Substitutions in an antibody Fv against a DUF6074 family protein

The target is a DUF6074 family protein from Methylobacteriaceae: MAAILAFPLARRRGLIRKQGARLAEMPPREAEKHLAYLLRQQGEAMGRRGLDPAEIERQVAALETAVRCEIVRNLASYGGAA

The starting Fv, numbered sequentially along each chain: VH: EVQLQESGPSLVKPSQTLSLTCSVTGDSIADELWSWIRKFPGNKLEYMGYISVHGYTNYHPSLKSRISITRDTSKNQHYLQLSSVTTEDTATYYCANFDLDYWGEGTLVTVSA VL: DIVLTQSPATLSVTPGDSVSLSCRASQSVRKYLHWYQQKSHESPRLLIKYASTLQSGIPSRFSGSGSGTDFTLSINSVETEDFGMYFCQQEYSEPVTFGGGTKLEIK

The predicted pose of the binder on its target:
């Protein structure tokens, strides 16, 4: 069985874009709670597959950074109209 | 139920670093975002910032150059460091969860020569 | 920064009176406005979330109303344990801000 993160960029792009757009539409502190839940779900899933805790933390941090960048990208597109 | 307790020195000299610890206990401790808030003389409350379970931090813009919030998950603790303090940093410091419905007891920190 | 202006600064009442405390935001916070009580030597206590949602363990004499920029905390028949400071807080935008507070004191 291939590791869940074998090709994270290719599989995660749809997730990152969908979540970034969704989170950019809500107030920032609500977005923080939703993002925290997403990251917890992903970390727990990797833990159930037996990934090393240090690798899990690295992968979750990378996902967090990617989603946050996508949020900013969506707000920048919207900020031109505000 | 979650319980929070601040600890650290109550007196800090100007130009030094203020360092506080928040210890989290309770029947069920979930991964959460953790906050620091301070209350100045005269009852003014200021939200200082938070840290996420994965280390992301967000700080009040006026404090960004001097503040650091960190955590040690194995000890259920998170920490506040505020560098280059002045007498204007004299306040009661609280830790709290992100939703601000669980607060510590608060600790008065006086900045004085 | 969203400024929250609370009025009056001090409200002197007799137990049994009903009172209303005002919080006005400098721009809309929709319903992302919360109310806290802080008694002497205690930490803030959350009373009302999202303008009107009474928190568990808070007496039903407390209620909240409003949205956007104008918000009210109401206390029906003030009791002696209600005296203290009351703060509103918004979390609609960063940074989180608090109002300057209303002191509820015995006349």
């Amino acid at each position: 069985m291939a590791a869940i993160l074998a090709f994270p960029l290719a599989r995660r792009r749809g997730l990152i874009r969908k979540q970034g757009a969704r989170l950019a539409e809500m107030p920032p502190r609500e977005a923080e709670k939703h993002l925290a839940y997403l990251l917890r779900q992903q970390g727990e899933a990797m833990g159930r597959r037996g990934l090393d805790p240090a690798e899990i933390e690295r992968q979750v941090a990378a996902l967090e950074t990617a989603v946050r960048c996508e949020i900013v990208r969506n707000l920048a597109s919207y900020g031109g109209a505000a | 139920e979650v319980q929070l307790q601040e600890s650290g020195p109550s007196l800090v000299k100007p130009s030094q670093t203020l360092s506080l610890t928040c210890s989290v206990t309770g029947d069920s401790i979930a991964d959460e975002l953790w906050s620091w808030i301070r209350k100045f003389p005269g009852n003014k409350l200021e939200y200082m910032g938070y840290i996420s379970v994965h280390g992301y931090t967000n700080y009040h813009p006026s404090l960004k150059s001097r503040i650091s919030i960190t955590r040690d998950t194995s000890k259920n603790q998170h920490y506040l460091q505020l560098s280059s303090v002045t007498t204007e940093d004299t306040a009661t410091y609280y830790c709290a969860n992100f939703d601000l419905d669980y607060w510590g007891e608060g600790t008065l920190v006086t900045v004085s020569a | 920064d969203i400024v929250l202006t609370q009025s009056p600064a001090t409200l002197s009442v007799t137990p049994g009176d009903s009172v209303s405390l005002s919080c006005r935001a400098s721009q809309s916070v929709r319903k992302y406005l919360h109310w806290y009580q802080q008694k002497s030597h205690e930490s803030p206590r959350l009373l009302i979330k999202y303008a009107s949602t009474l928190q568990s363990g808070i007496p039903s004499r407390f209620s909240g109303s409003g949205s956007g920029t104008d918000f009210t905390l109401s206390i029906n028949s003030v009791e002696t344990e209600d005296f203290g400071m009351y703060f509103c807080q918004q979390e609609y935008s960063e940074p989180v801000t608090f109002g300057g507070g209303t002191k509820l004191e015995i006349k």

Every structure and binding effect described here comes from computation, not from experiment.

The first mutant carries heavy D99G, in CDR-H3, where the aspartate forms a salt bridge with target K33. It is predicted to engage the target about as tightly as its parent, the starting design. Glycine makes no steady contact, and heavy L33 leaves target E32. However, heavy D31 pairs with target R40 and heavy S52 hydrogen-bonds to target E64, which may offset the losses. The parent keeps D99.

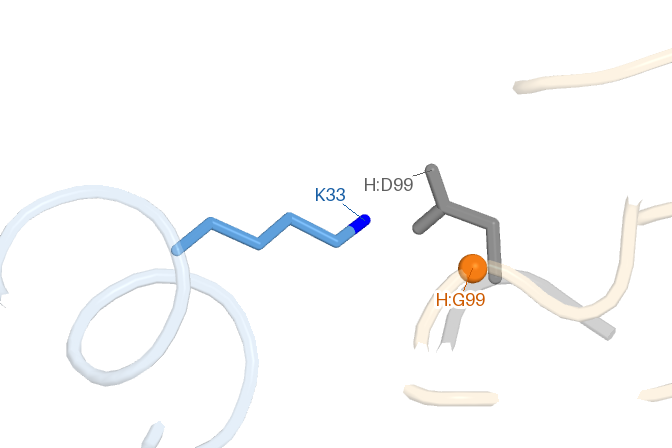
Heavy D99G beside target K33, with the old side chain gray, the new one orange and target residues blue. Here and below, any dashes link polar atoms that lie close in one sampled model; the text counts only contacts that most of the models share.

Heavy L33M changes a CDR-H1 leucine that packs against target E32. What it produces, in the model, is tighter binding. Methionine touches the same glutamate, while light E94 gains contact with target P28 and loses its salt bridge to target R29. These contacts do not clearly explain the gain, though a flexible, unbranched side chain may fit more easily. This mutant becomes the parent.

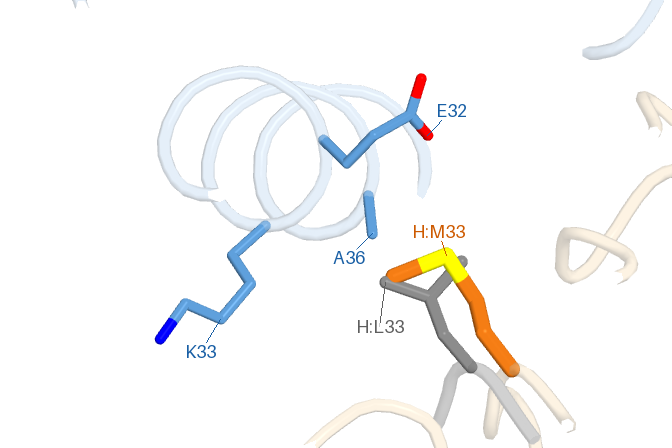
Heavy L33M with target E32, K33 and A36.

Heavy F98W enlarges a CDR-H3 residue that packs against target R29, E32 and K33 and hydrogen-bonds to R29 through its backbone. After this substitution, the binder is expected to bind far more loosely. The model cannot place it on the target with confidence, so its contacts are unknown. The larger indole may simply not fit in this central position. F98 stays.

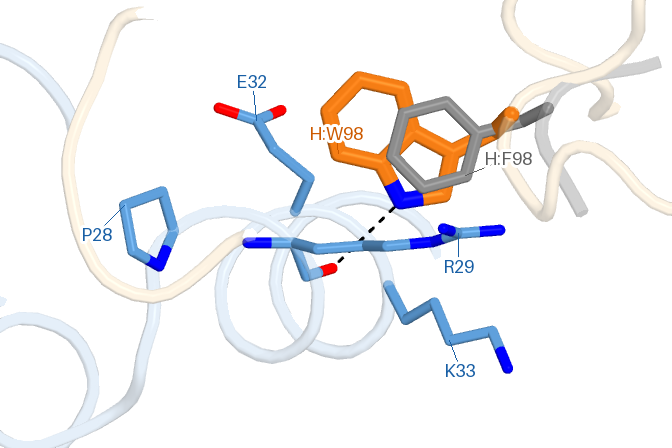
Heavy F98W with target P28, R29, E32 and K33.

Heavy S52L replaces a CDR-H2 serine that, in the current parent, hydrogen-bonds to target E64. The predicted binding outlook is strongly negative. Leucine only grazes target E32 and R68. It probably suffers from bringing hydrophobic bulk among charged side chains while offering no hydrogen bond, and the parent is unchanged.

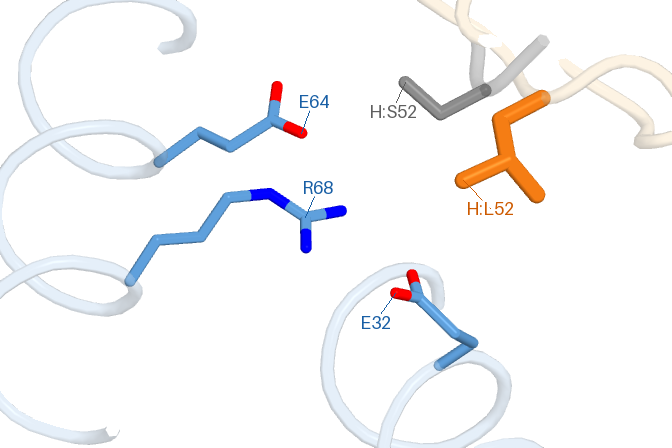
Heavy S52L with target E32, E64 and R68.

Heavy F98M puts a flexible chain in place of the ring that lies against target R29, E32 and K33. It yields a much looser binder in the prediction. Methionine keeps those contacts and the backbone hydrogen bond. Heavy Y47 and light E91 now pack on target R29, while light Y50 loses a hydrogen bond to target K33. Since tryptophan also fares badly, the site seems to need the particular size and flat shape of phenylalanine, which is retained.

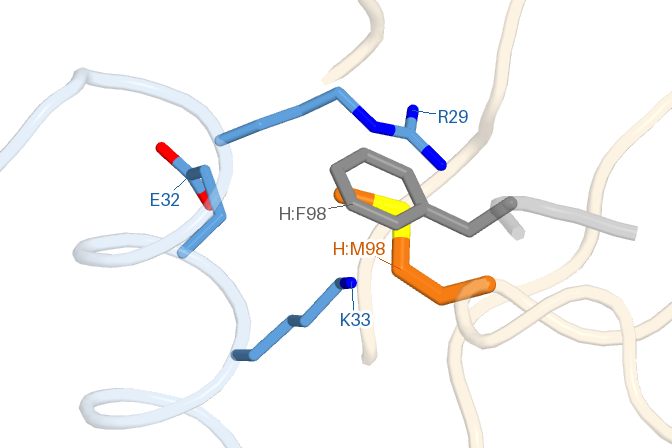
Heavy F98M with target R29, E32 and K33.

Heavy Y56D alters a CDR-H2 tyrosine that rests against target R68. This mutant is expected to engage the target far less tightly than the parent, and no reliable complex emerges. Although aspartate could in principle pair with arginine, it lacks the ring's broad surface and would add negative charge near target E32 and E64. Either could matter, and Y56 stays.

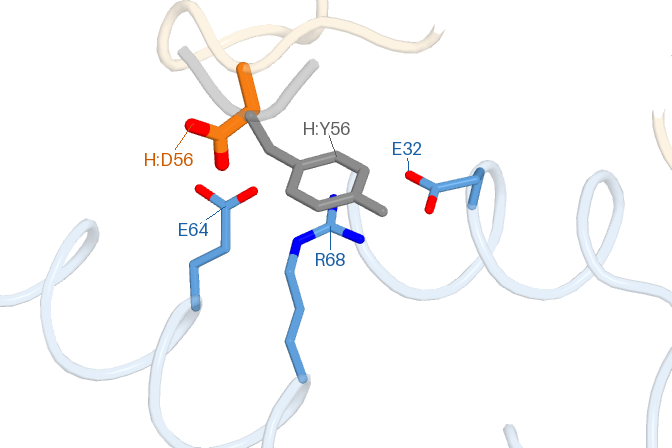
Heavy Y56D with target E32, E64 and R68.

Heavy D99E lengthens the acidic side chain that pairs with target K33. The computed result is essentially unaltered binding. Glutamate keeps the salt bridge and adds packing against the lysine, and light K49 no longer sits close to that like charge. These apparent benefits bring no clear gain, which agrees with the glycine mutant in suggesting that this side chain contributes little. The parent keeps D99.

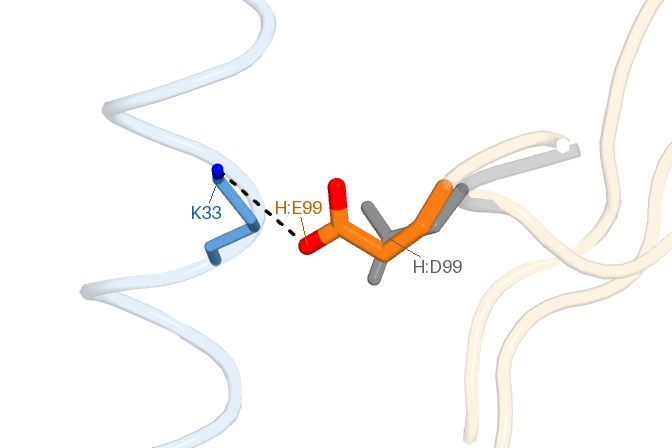
Heavy D99E with target K33.

Light Y32H changes a CDR-L1 tyrosine that packs against target P27 and E30. Afterward, the binder is predicted to bind about as before. Histidine holds on to E30 but not P27, and light E94 regains its salt bridge to target R29. A smaller ring appears adequate here, perhaps helped by that restored pairing, but the substitution is not carried forward.

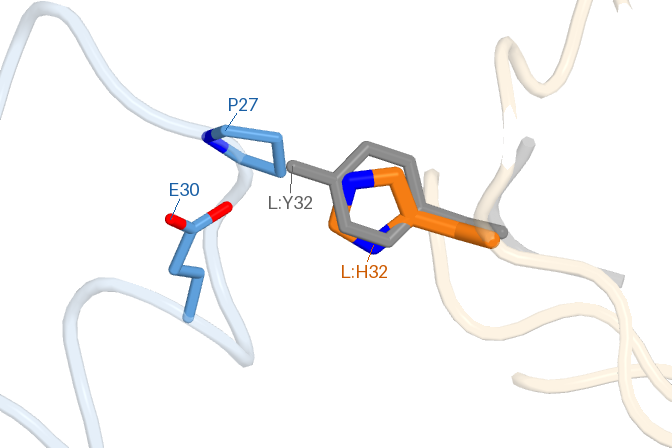
Light Y32H with target P27 and E30.

Heavy H54D replaces a CDR-H2 histidine that lies on the hydrophobic target residues L39 and V60. Here the computed outlook for binding is strongly negative. Aspartate loses that patch and sits against target E64 instead. Lost hydrophobic packing and repulsion between the carboxylates probably both count against it. The parent keeps its histidine.

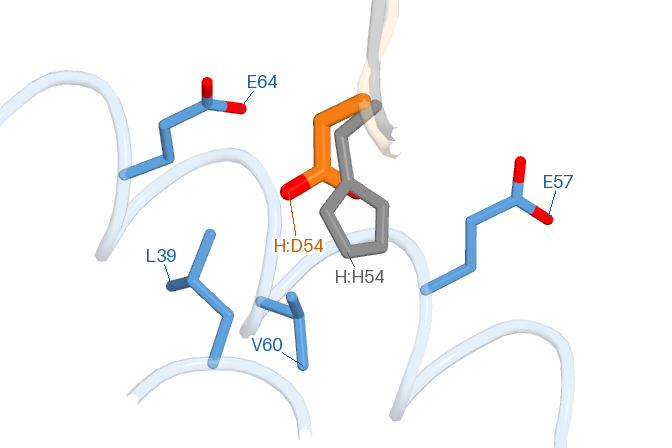
Heavy H54D with target L39, E57, V60 and E64.

Light E94Y swaps a CDR-L3 glutamate that packs against target P28 and R29 for an aromatic residue. Applied to this parent, it yields a far looser predicted binder. Tyrosine touches the same residues, and light E91 adds packing on R29, so the contacts do not explain the drop. The negative charge may be useful near the arginine even without a steady salt bridge. E94 stays.

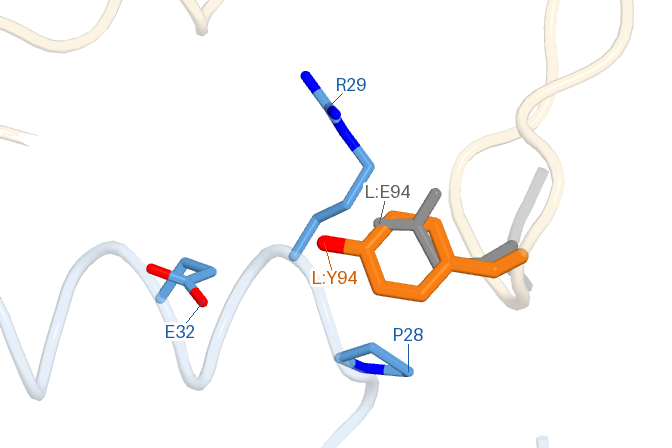
Light E94Y with target P28, R29 and E32.

Light V96L slightly enlarges a CDR-L3 residue that packs against target R29. The binder bearing it is modelled as engaging the target much less tightly than the parent. Leucine still touches the arginine, but light E94 loses target P28, while heavy D31 gains a salt bridge to target R40. One possibility is that space around R29 is tight and the longer side chain shifts the fit. Valine is kept.

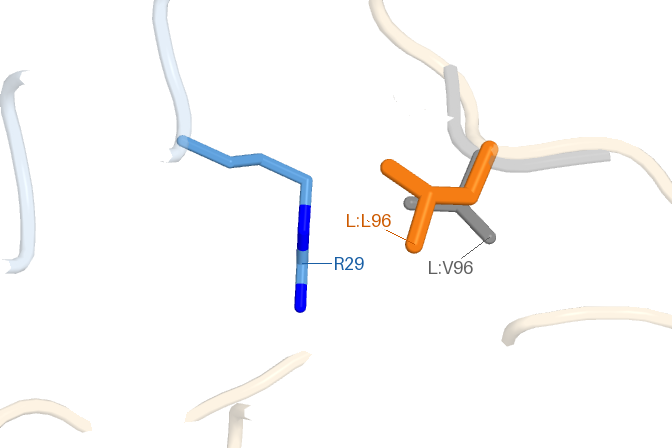
Light V96L with target R29.

Heavy Y50L replaces a CDR-H2 tyrosine that both packs against target E32 and hydrogen-bonds to it. What this produces is much weaker predicted binding. Leucine loses E32 and only brushes target R29. Heavy D31 pairs with target R40 and light E91 packs on R29, but these additions apparently cannot replace a ring and hydroxyl suited to the glutamate. Y50 remains.

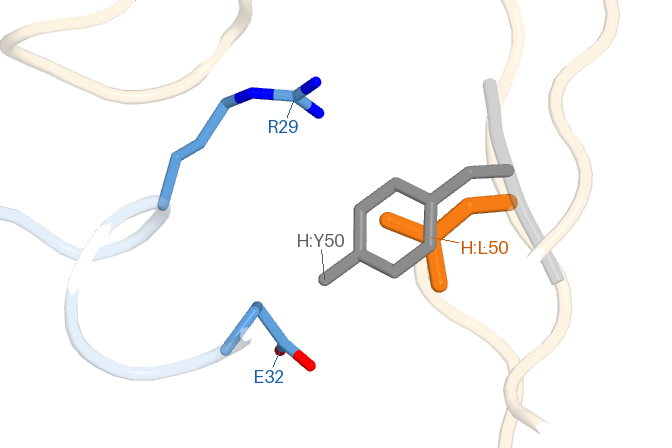
Heavy Y50L with target R29 and E32.

Heavy S52I puts a beta-branched hydrophobic residue in place of the serine that hydrogen-bonds to target E64. After it, the binder is predicted to bind more loosely, though the drop is smaller than with leucine. Isoleucine likewise makes only glancing contact with target E32 and R68. Both results suggest that this charged neighborhood prefers a polar partner. The parent is unchanged.

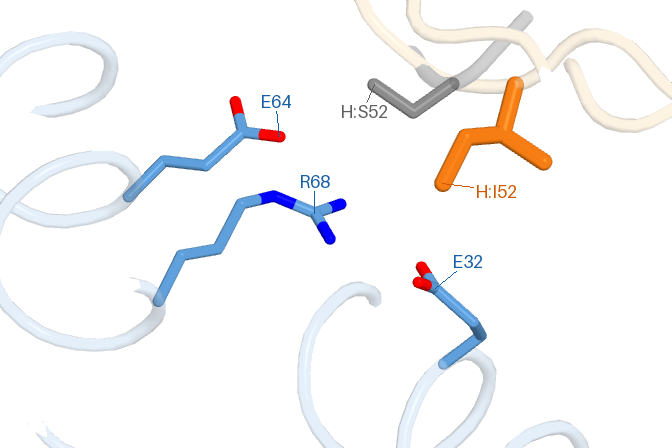
Heavy S52I with target E32, E64 and R68.

Heavy H54R gives a long, basic side chain to the position where histidine packs on target L39 and V60. The predicted binding outlook is positive. Arginine keeps that packing, extends it to target E64, and forms salt bridges with target E57 and E64, although light Y50 loses its hydrogen bond to target K33. Its aliphatic stem seems to suit the hydrophobic patch, and its charged tip the acidic rim. This mutant, carrying heavy M33 and R54, becomes the parent.

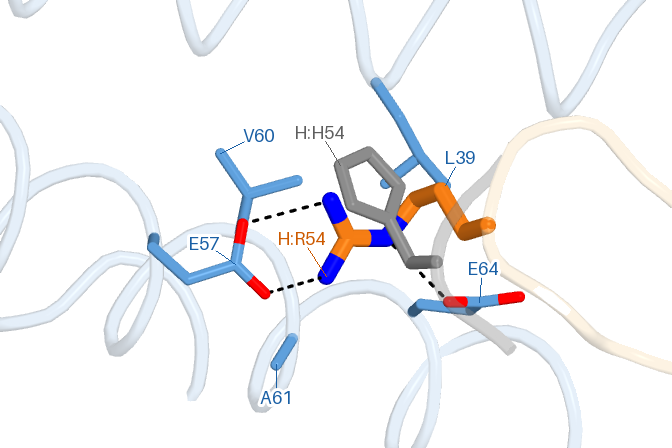
Heavy H54R with target L39, E57, V60, A61 and E64.

Heavy Y56Q trades the ring that rests against target R68 for a neutral amide. In the model, it yields a much looser binder than the new parent. Glutamine scarcely reaches target E64 and R68. In addition, heavy Y50 loses its hydrogen bond to target E32, and heavy F98 stops packing on that residue. Because both an acidic and a neutral replacement fare badly, loss of the ring is the likeliest shared cause. Y56 stays.

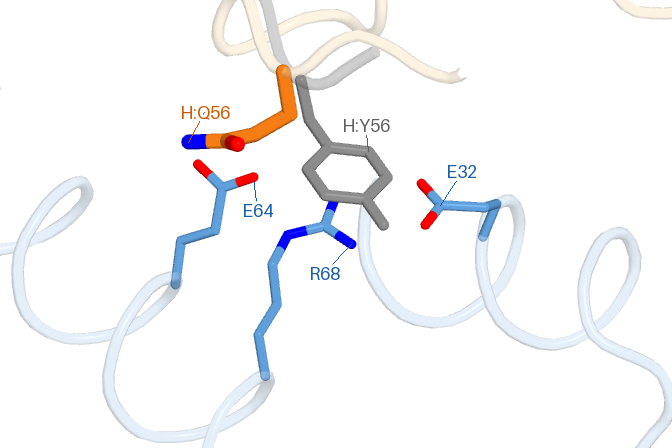
Heavy Y56Q with target E32, E64 and R68.

Heavy S52N changes a serine that, in this parent, has no hydrogen bond to target E64 and only skims target E32 and R68. The mutant is predicted to engage the target more tightly than the parent. Asparagine hydrogen-bonds to E64, and light Y50 recovers its bond to target K33. Meanwhile, heavy M33 loses contact with K33, and heavy R54 its salt bridge to target E57. The amide probably supplies reach while keeping the polarity that leucine and isoleucine lack. This mutant becomes the parent.

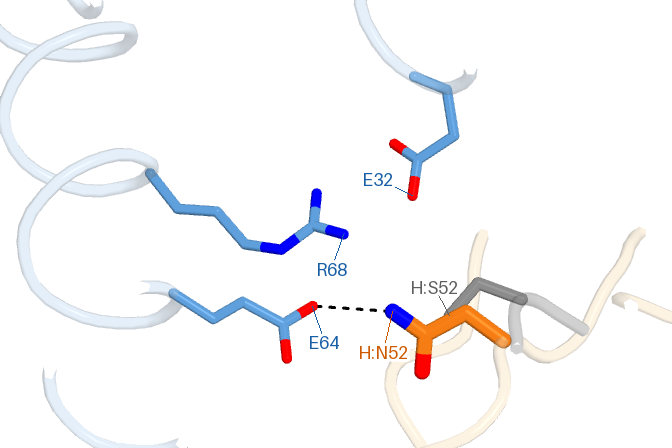
Heavy S52N with target E32, E64 and R68.

Heavy R54W replaces the arginine that now packs on target L39, V60 and A61 and pairs with target E64. The calculation gives roughly unaltered binding. Tryptophan gives up the salt bridge but covers target A36, L39 and V60, and heavy M33 touches target K33 again. Hydrophobic coverage apparently can stand in for charge pairing, so a positive charge is not essential here. The parent keeps R54.

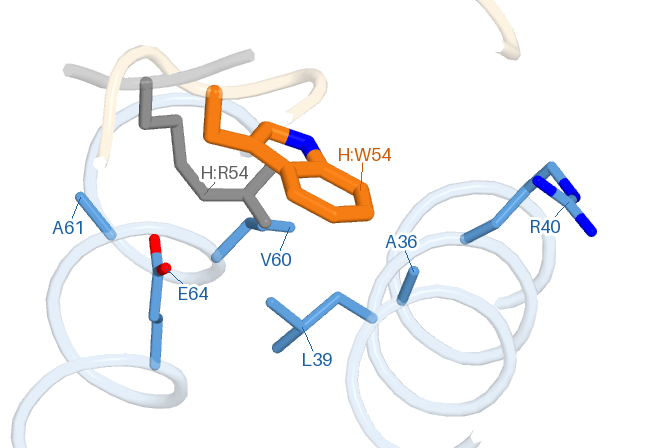
Heavy R54W with target A36, L39, R40, V60, A61 and E64.

Heavy D99P places proline where aspartate pairs with target K33. After this substitution, the binder is expected to bind far more loosely, and the model finds no dependable binding arrangement. Losing the salt bridge is an unlikely explanation, since glycine is tolerated. More plausibly, proline constrains the CDR-H3 backbone and disturbs the neighboring heavy F98. D99 stays.

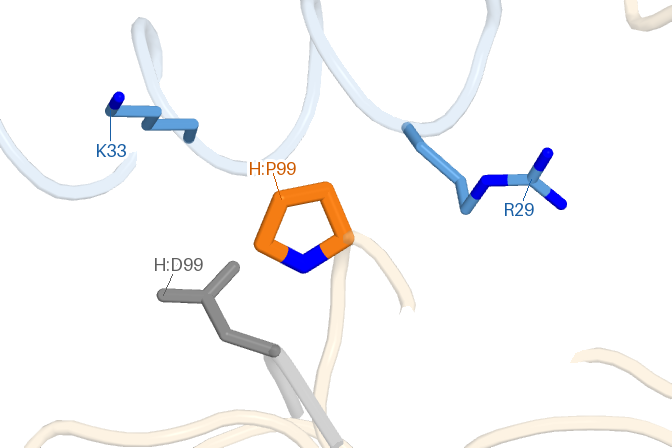
Heavy D99P with target R29 and K33.

The best design overall carries heavy L33M, S52N and H54R with an unchanged light chain. It has a confidently modelled interface and is predicted to bind far more tightly than the starting Fv.

Its sequence is: VH: EVQLQESGPSLVKPSQTLSLTCSVTGDSIADEMWSWIRKFPGNKLEYMGYINVRGYTNYHPSLKSRISITRDTSKNQHYLQLSSVTTEDTATYYCANFDLDYWGEGTLVTVSA VL: DIVLTQSPATLSVTPGDSVSLSCRASQSVRKYLHWYQQKSHESPRLLIKYASTLQSGIPSRFSGSGSGTDFTLSINSVETEDFGMYFCQQEYSEPVTFGGGTKLEIK

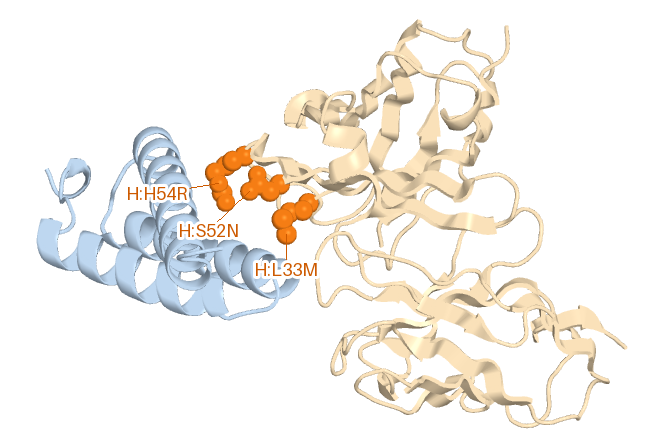
The whole final complex, with the target pale blue, the binder pale orange and the side chains that differ from the start as orange spheres.

For this target, the predictions favor a close fit around the helical residues R29, E32 and K33. That means phenylalanine at heavy 98, tyrosine at heavy 50 to hydrogen-bond with target E32, and methionine over leucine at heavy 33. On the light chain, they favor keeping the small V96 against target R29 and the acidic E94 nearby. Heavy Y47 and light E91 also bond to that arginine in the model, but their importance is untested.

Along the target's other contacted helical surface, the predictions favor an aromatic ring at heavy 56 against R68 and a small polar side chain at heavy 52, preferably asparagine, that can reach E64. Heavy 54 does best with a large residue covering target L39 and V60, either arginine or tryptophan. There is more freedom at light 32, which accepts histidine, and heavy 99, which accepts glycine or glutamate.

The computed results argue against an acid at heavy 54, aliphatic bulk at heavy 52, proline at heavy 99 and larger side chains at light 94 or 96. They also discourage removing the rings at heavy 50, 56 and 98, or enlarging the one at 98. Touching the same target residues does not by itself preserve predicted binding, as heavy F98M, light E94Y and light V96L show.